# Designing a nanobody against a DUF6262 family protein: a case study in molecular recognition

## The target and the starting design

The target was a DUF6262 family protein from *Priestia endophytica*; the sequence shown may be only one domain of it. The binder was a nanobody of 122 residues, and both chains are numbered sequentially from their first residue. Gains, losses and neutral results alike are computed estimates, as are the structures behind them; nothing here was measured.

Target sequence: MTKYNRREQLQAVHRARRADTKQKIEAAIQQLIQSSQSINFNSVSKEAGISKATLYNTPQLRKQVETLRQQ

Starting nanobody: QVQLQESGGGLVQAGGSLRLSCAASGTISSAIASGWYRQAPGKERELVASIFDSGRTFYADSVKGRFTISRDNAKNTVYLQMNSLKPEDTAVYYCAVLLFDESSSDNLERYWGQGTQVTVSS

Computed backbone of the complex, before any changes:
């Protein structure tokens, strides 16, 4: 019983951290669009305050890569 | 390779409505961001509305309350519902998507459609 509840709590923490990172990435992209700046890993990571490695490992990009490889 | 095709443009009287569609080759649900831009003659292209994978939307101040961006993943299509149209909305409207592109040195690329003309008569 304790193991099941602990697992659910750890999953919730991981979901919250991924959601926060996703929001930072999206806000950064929107800011770059509004200011007519280039949109690439360097500008997005700088604007979002995250590393390029963190950006590369986001679920959004993983989903896109998987979709392209299946075409 | 993603290809985007806009449709739904045309001539409409002021106060009227149009719905623009952007059909994508491949799965648009994987796009990091999708958006509509417009360019009037002699002006720079400007953002009209954007929608993110999360569903978060953004609108230019000039269209807030009148335009609505939406996405239908089953139809692989992004829409722009334009209500209460004004002559100032006259422009070529472009769909764009932001995708991961492994061939780019910076791994992100914004792809554009060919545009659809919207003309609002007074």
């Amino acid at each position: 019983m304790t193991k099941y509840n602990r697992r659910e709590q750890l999953q919730a923490v991981h979901r919250a951290r991924r959601a926060d990172t996703k929001q930072k990435i999206e806000a950064a992209i929107q800011q770059l669009i509004q200011s007519s700046q280039s949109i690439n890993f360097n500008s997005v990571s700088k604007e979002a305050g995250i590393s390029k490695a963190t950006l590369y490992n986001t679920p959004q990009l993983r989903k896109q890569v998987e979709t392209l490889r299946q075409q | 390779q993603v290809q985007l095709q806009e449709s739904g443009g045309g001539l409409v009287q002021a106060g009227g409505s149009l719905r623009l569609s952007c059909a994508a080759s491949g799965t648009i649900s994987s796009a990091i961001a999708s958006g509509w831009y417009r360019q009037a003659p002699g002006k720079e292209r400007e953002l009209v509305a954007s929608i993110f994978d999360s569903g978060r939307t953004f609108y230019a101040d000039s269209v807030k309350g009148r335009f609505t961006i939406s996405r239908d993943n089953a139809k692989n299509t992004v829409y722009l519902q334009m209500n209460s149209l004004k002559p100032e909305d006259t422009a070529v409207y472009y769909c764009a998507v932001l995708l991961f592109d492994e061939s780019s040195s910076d791994n992100l690329e914004r792809y554009w459609g060919q545009g659809t003309q919207v003309t609002v008569s007074s």

In its modelled pose, the nanobody lay against target helices and the loop around the target's Ile39 and Asn40. From CDR2, Phe52 sat on target Glu26, Ile29 and Gln30, Asp53 formed a salt bridge with target Lys22, and Arg56 formed another with target Glu26. From CDR3, Phe100 nestled among target Phe41, Leu61, Gln64 and Val65, while Leu98 met target Ile29 and Ile39. Ile32 in CDR1 touched target Leu61.

## Ser34Val/Asp53Ser/Phe58Tyr/Phe100Val

This mutant changed one residue in CDR1 (34), two in CDR2 (53 and 58) and one in CDR3 (100). It came out ahead in the prediction and became the best design so far. Ser53 gave up the salt bridge but hydrogen-bonded to target Lys22 and Gln60. Tyr58 kept target Gln30 and lost Gln34. Val100 left target Phe41 and Leu61, reached Leu68, and gained a backbone hydrogen bond to Gln64. Residue 34 had no steady contact before or after. The smaller Val100 may have let the loop settle closer, but the four mutations were not separated.

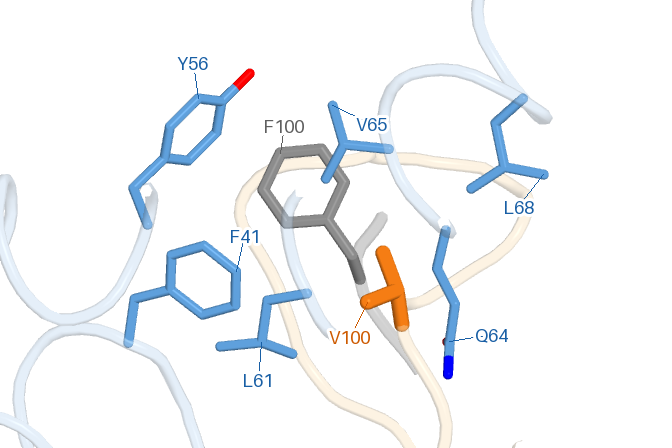
Phe100Val beside target Phe41, Tyr56, Leu61, Gln64, Val65 and Leu68, with the old side chain in gray, the new one in orange and the target's residues in blue. These views use one predicted model apiece and draw its polar contacts as dashes; some don't hold up in repeat predictions, and the text doesn't count them.

## Glu102Pro

This single mutation fell in CDR3, where Glu102 rested against target Leu68. It was predicted to be harmless, with no real change in affinity, and the best design so far stayed as it was. Pro102 kept the same contact with Leu68. The acidic group probably contributed little there, since its neighbor on the target is nonpolar.

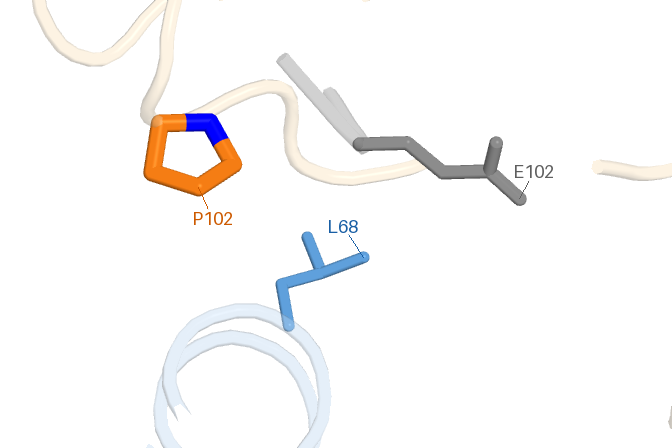
Glu102Pro near target Leu68, with the old binder laid onto the new pose.

## Ala31Leu/Ser53Thr/Glu102Tyr/Leu108Lys

These mutations touched all three CDRs: residue 31 in CDR1, 53 in CDR2, and 102 and 108 in CDR3. Predicted binding was much weaker, and the mutant was set aside. The whole pose shifted. Residue 31 lost its backbone hydrogen bond to target Gln60, and Thr53 kept Gln60 but not Lys22. Tyr102 found new neighbors in target Phe41, Tyr56 and Val65, while Lys108 exchanged target Ile39, Asn40 and Phe41 for Ser38. Putting a charge where Leu108 had met nonpolar residues is a plausible cost, though the mutations came together.

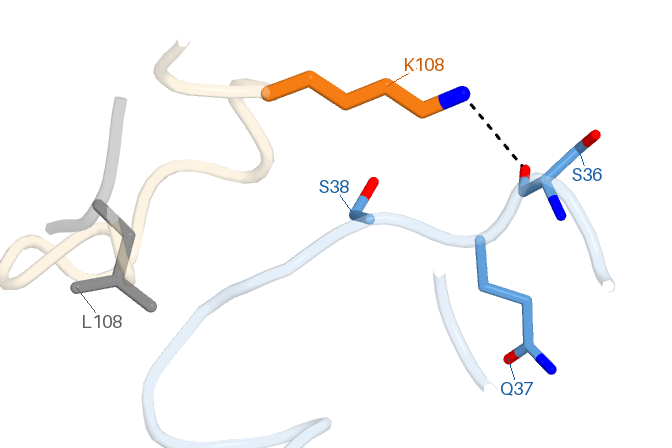
Leu108Lys near target Ser36, Gln37 and Ser38, with the old binder laid onto the new pose.

## Ile32Arg/Ser53Thr/Glu102Tyr/Arg110Lys

Here CDR1 changed at 32, CDR2 at 53, and CDR3 at 102 and 110. The combination was expected to reduce affinity severely, and the best design so far was kept. The model no longer settled on a dependable arrangement, so new contacts cannot be read. Before the change, Ile32 had lain against target Leu61, Ser53 had bonded to Lys22 and Gln60, and Arg110 had only grazed Ile33 and Ile39. A charged arginine facing Leu61 may have been unfavorable, but no single mutation can be blamed.

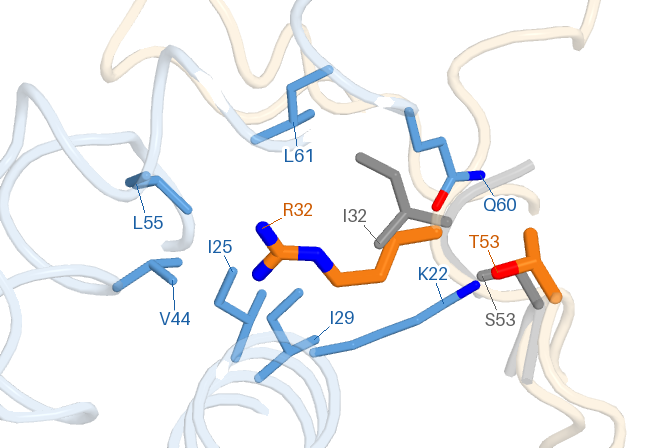
Ile32Arg and Ser53Thr around target Lys22, Ile25, Ile29, Val44, Leu55, Gln60 and Leu61, with the variant laid onto the earlier design's pose.

## Ser29Ala

This mutation removed a hydroxyl group from CDR1. It was predicted to be neutral, and the best design so far did not change. Ser29 had made only fleeting contact with target Gln60, and Ala29 made no steady contact at all. With so little to lose, a small change in polarity probably mattered little.

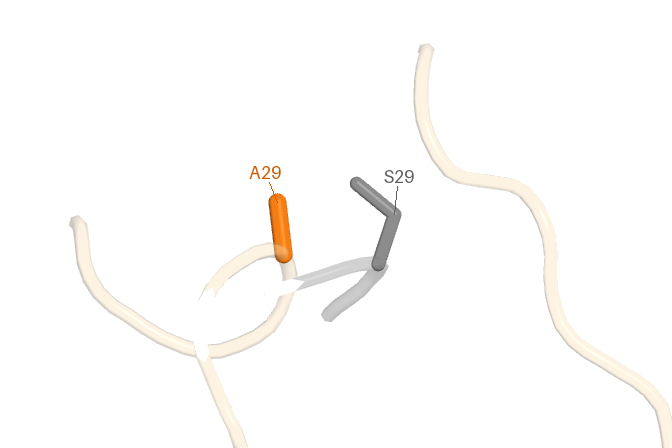
Ser29Ala in CDR1, with no target residue close enough to be drawn.

## Ser30Asn/Val100Ile/Ser105Leu/Arg110Phe

One CDR1 residue (30) and three CDR3 residues (100, 105 and 110) changed together. The mutant fell far behind in the prediction and was not carried forward. Its binding pose was unreliable. In the parent, residue 30 offered backbone hydrogen bonds to target Gln60 and Gln64, Val100 sat against Gln64, Val65 and Leu68, and Ser105 touched Val65. Three larger nonpolar side chains in one loop may have been hard to accommodate, but the contacts cannot show which mattered.

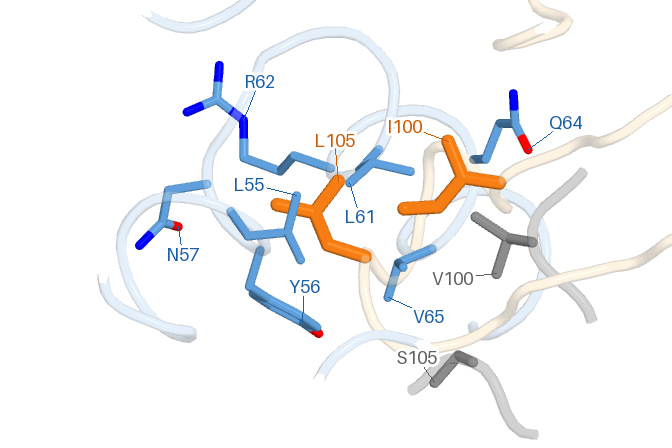
Val100Ile and Ser105Leu near target Leu55, Tyr56, Asn57, Leu61, Arg62, Gln64 and Val65, with the variant laid onto the earlier design's pose.

## Ser30Asn/Phe52Ser/Asp106Glu/Arg110Leu

This mutant combined changes in CDR1 (30), CDR2 (52) and CDR3 (106 and 110). It was predicted to be strongly harmful, leaving the best design so far in place. Again no trustworthy pose emerged. Phe52 had covered target Glu26, Ile29 and Gln30, whereas Asp106 and Arg110 had made only glancing contacts. Replacing a large aromatic ring with a small polar serine is a likely contributor, but this mutant does not isolate it.

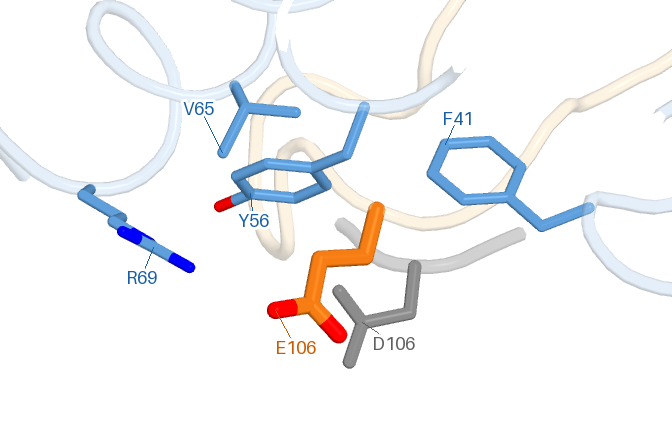
Asp106Glu near target Phe41, Tyr56, Val65 and Arg69, with the variant laid onto the earlier design's pose.

## Phe52Val

This mutation shortened the CDR2 side chain lying over target Glu26, Ile29 and Gln30. Predicted binding became much weaker, and Phe52 was retained. Val52 still reached Glu26 and Gln30 but lost Ile29. Elsewhere, Ser53 lost its hydrogen bond to target Lys22, and a new salt bridge between binder Asp106 and target Arg69 did not make up the difference. The smaller side chain probably covered too little nonpolar surface.

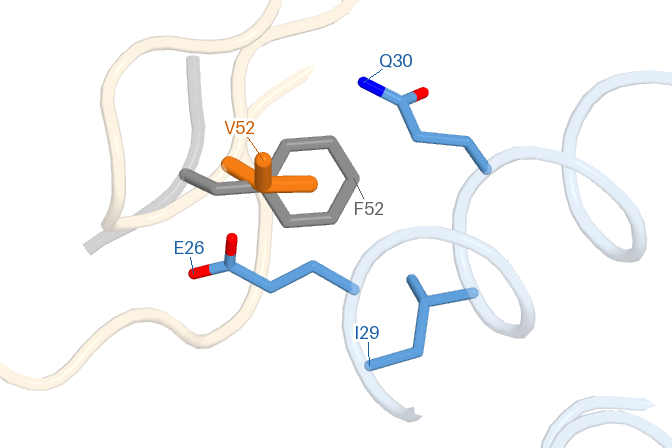
Phe52Val beside target Glu26, Ile29 and Gln30.

## Ser105Leu

This mutation placed a larger, nonpolar side chain in CDR3, where Ser105 had touched target Val65. It came out ahead and was carried forward as the best design so far. Leu105 kept Val65 and added target Leu68 and Arg69. Two contacts elsewhere disappeared, from binder Leu98 to target Ile39 and from binder Leu108 to target Phe41. The extra nonpolar contact with Val65 and Leu68 plausibly outweighed them.

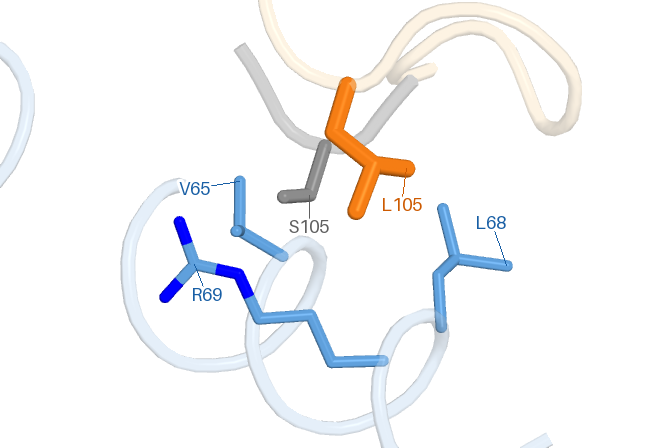
Ser105Leu beside target Val65, Leu68 and Arg69.

## Ser30Asn

The CDR1 mutation Ser30Asn was now made alone. It was expected to leave affinity essentially unchanged, so the best design so far stood. Both residues made the same backbone hydrogen bonds to target Gln60 and Gln64. Because those bonds come from the backbone, the identity of the side chain probably counted for little.

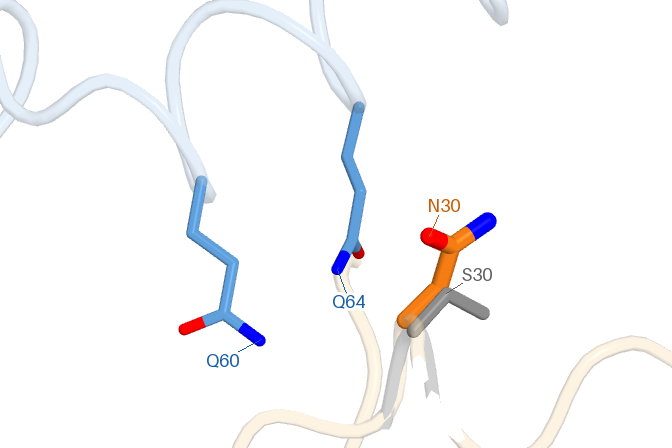
Ser30Asn near target Gln60 and Gln64.

## Ser53Tyr/Leu99Tyr/Asp106Lys/Asn107Ser

One mutation fell in CDR2 (53) and three in CDR3 (99, 106 and 107). Together they were predicted to be severely harmful, and none was kept. The modelled pose lost its reliability. Ser53 had hydrogen-bonded to target Lys22 and Gln60, and Asp106 had paired backbone to backbone with target Phe41; residues 99 and 107 had made only light contacts. A bulky tyrosine in place of the small Ser53 may have fitted poorly, but the culprit remains unresolved.

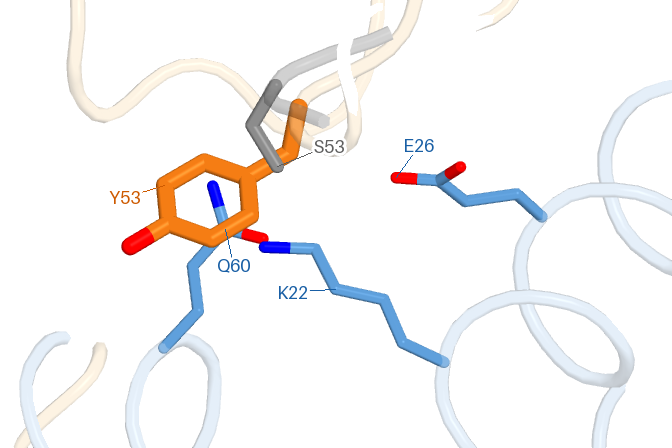
Ser53Tyr near target Lys22, Glu26 and Gln60, with the variant laid onto the earlier design's pose.

## Ile32Asn/Ser53Tyr/Tyr58His/Val100Phe

This mutant altered CDR1 at 32, CDR2 at 53 and 58, and CDR3 at 100. Predicted affinity dropped sharply, and the best design so far was unchanged. No dependable set of new contacts could be read. The parent had used Ile32 against target Leu61, Tyr58 against Gln30, and Val100 against Gln64, Val65 and Leu68. Polar Asn32 was a poorer match for Leu61, which may have contributed among the four.

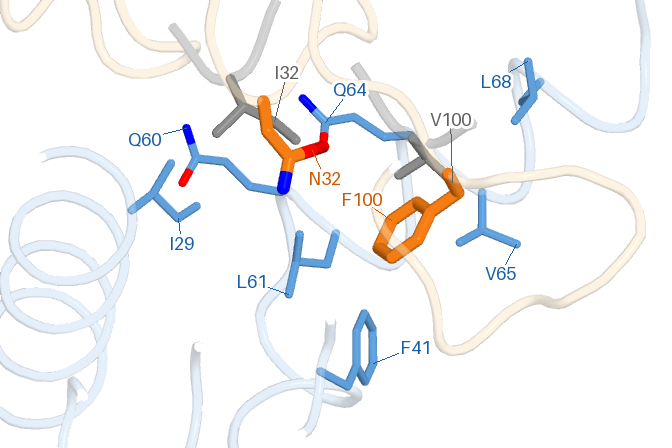
Val100Phe and Ile32Asn near target Ile29, Phe41, Gln60, Leu61, Gln64, Val65 and Leu68.

## Val100Ser

This single mutation replaced a nonpolar CDR3 side chain with a small polar one. It was predicted to be strongly harmful, so Val100 stayed. Val100 had rested on target Gln64, Val65 and Leu68 and made a backbone hydrogen bond to Gln64; with Ser100, the model found no reliable pose. A polar side chain was probably a poor partner for Val65 and Leu68.

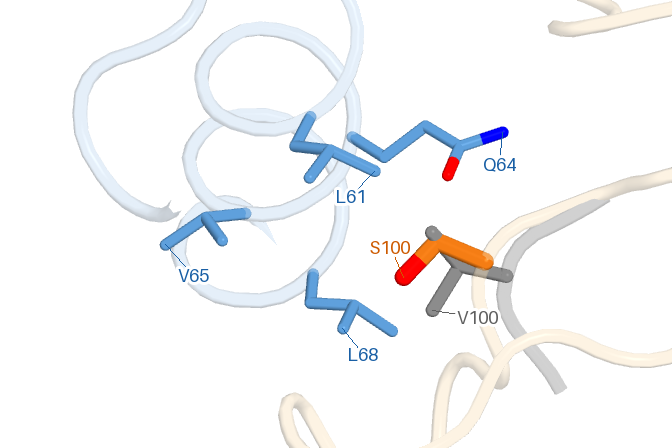
Val100Ser near target Leu61, Gln64, Val65 and Leu68.

## Glu102Pro, with Leu105 in place

The earlier CDR3 mutation was made again, now beside Leu105. Once more it made no real difference to predicted binding, and Glu102 was retained. Pro102 still touched target Leu68, although neighboring Leu105 lost its contact with Val65. As before, the contact with nonpolar Leu68 did not appear to need an acidic side chain.

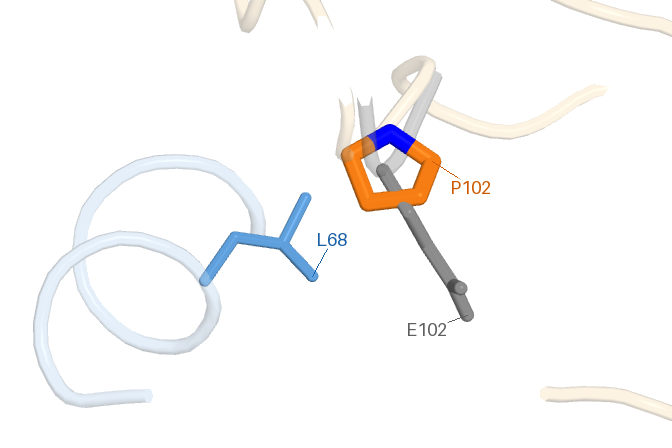
Glu102Pro near target Leu68.

## Ser53Asp/Tyr58Asn/Val100Phe/Leu105Ala

Two CDR2 residues (53 and 58) and two CDR3 residues (100 and 105) changed; Asp53 and Phe100 were the starting design's own residues. Predicted binding was far weaker, and the mutant was dropped. Its pose could not be trusted. Leu105 had spanned target Val65, Leu68 and Arg69, and the much smaller Ala105 probably could not cover as much, but the other three mutations confound the result.

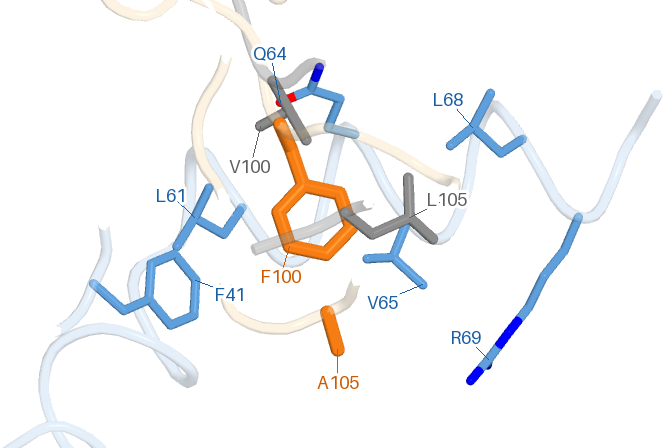
Val100Phe and Leu105Ala near target Phe41, Leu61, Gln64, Val65, Leu68 and Arg69.

## Tyr58Asn

This mutation exchanged an aromatic CDR2 side chain for a smaller amide. It came out behind in the prediction, and Tyr58 was kept. Asn58 stayed against target Gln30 and even gained a hydrogen bond to it, while binder Leu98 and Leu108 recovered contacts with target Ile39 and Phe41. The lost aromatic surface may have cost more than these gains returned.

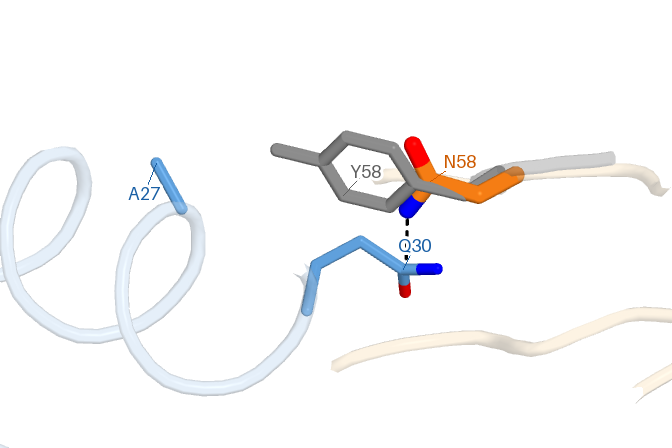
Tyr58Asn near target Ala27 and Gln30.

## Glu109Lys

This mutation reversed a charge in CDR3, at a residue with no steady target contact. Predicted binding was stronger, and Lys109 entered the best design so far. It made no steady contact with the target either, so the contacts do not explain the gain.

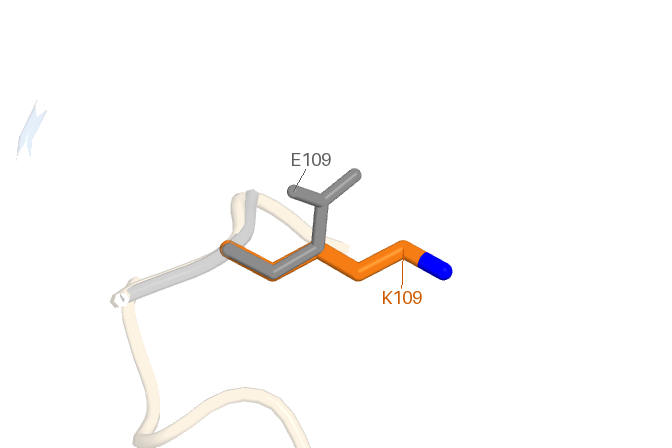
Glu109Lys in CDR3, with no target residue close enough to be drawn.

## Ser29Asp/Ser30His/Asp106Ile/Asn107Thr

Two neighbors in CDR1 (29 and 30) and two in CDR3 (106 and 107) changed. The mutant was expected to bind far more weakly, and the best design so far remained. His30 kept both backbone hydrogen bonds and added contacts with target Lys63 and Gln64. In CDR3, however, residue 106 lost its backbone pairing with target Phe41, and Leu108 lost its own with Ile39. Those lost hydrogen bonds may underlie the decline, though the mutations were not tested separately.

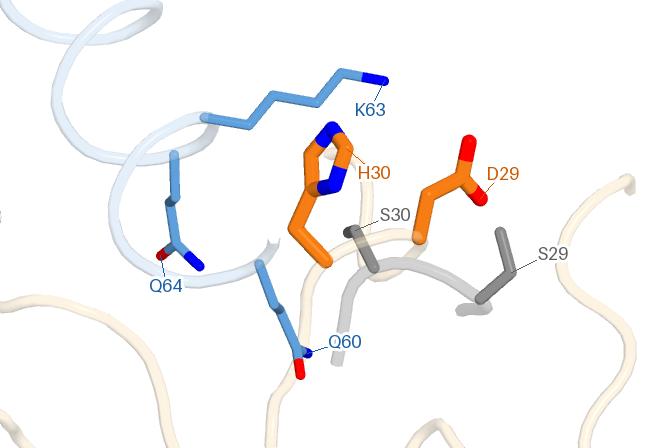
Ser30His and Ser29Asp near target Gln60, Lys63 and Gln64.

## Phe52Val, with Leu105 and Lys109 in place

The CDR2 mutation was repeated on the updated design. It was again predicted to be harmful, this time plainly rather than drastically, and Phe52 stayed. Val52 once more kept target Glu26 and Gln30 but lost Ile29. Binder Arg56 also lost its contact with target Gln23, and Tyr58 its contact with Gln30. As before, the smaller side chain probably left too much nonpolar surface uncovered.

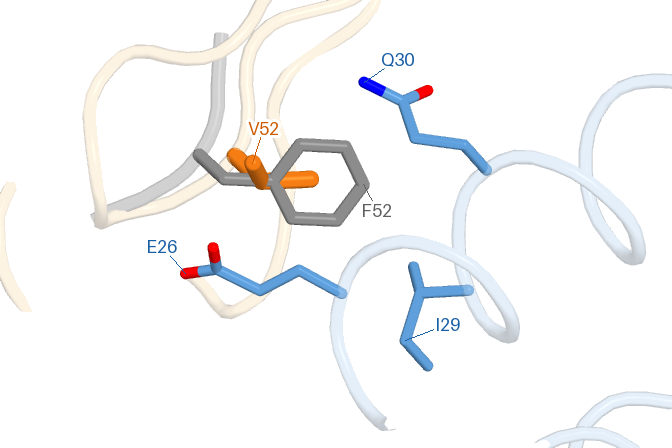
Phe52Val beside target Glu26, Ile29 and Gln30.

## The final design

The overall best was the design carrying Ser34Val, Asp53Ser, Phe58Tyr, Phe100Val, Ser105Leu and Glu109Lys. Its predicted binding was far stronger than the starting design's, and its modelled interface was confident.

Final nanobody: QVQLQESGGGLVQAGGSLRLSCAASGTISSAIAVGWYRQAPGKERELVASIFSSGRTYYADSVKGRFTISRDNAKNTVYLQMNSLKPEDTAVYYCAVLLVDESSLDNLKRYWGQGTQVTVSS

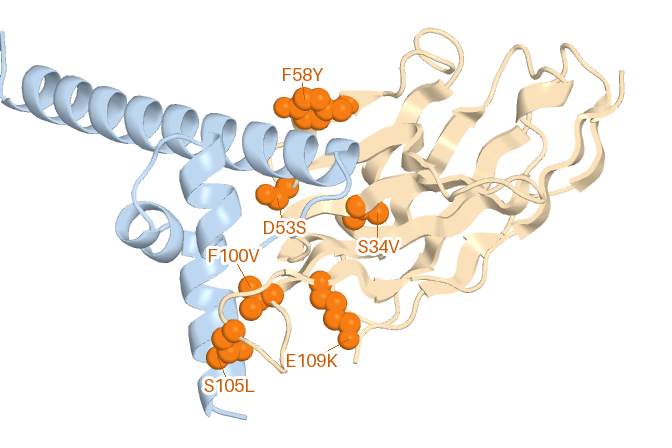
The whole final complex, with the target in pale blue, the binder in pale orange and the side chains that differ from the start as orange spheres.

## What this target wants from a binder

The predictions favor a large aromatic side chain at binder position 52, covering target Glu26, Ile29 and Gln30; valine fell behind on two backgrounds. They also favor an aromatic at 58 over asparagine, even when asparagine hydrogen-bonds to Gln30.

In CDR3, the surface formed by target Val65 and Leu68 favors nonpolar side chains. Valine at 100 was far better than serine, while isoleucine and phenylalanine appeared only in mixed mutants after valine was adopted, so their own effects are open. Leucine at 105 was better than serine. Lysine at 109 also helped, for reasons the contacts do not reveal.

Other lessons are more tentative. Serine at 53 belonged to a successful group, while threonine, tyrosine and aspartate there appeared in failed ones. Polar or charged replacements at 32, and lysine at 108, also occurred only in failed combinations, so keeping those positions nonpolar is the cautious choice. The backbone pairing of residue 106 with target Phe41 seems worth preserving. Arg56 and Ser54, which both engage target Glu26, were never varied and are sensibly left alone.

Some positions looked forgiving: alanine at 29, asparagine at 30 and proline at 102 were each predicted to be harmless alone. What the predictions advise against most clearly is shrinking Phe52, losing the aromatic at 58, or placing a small polar side chain at 100.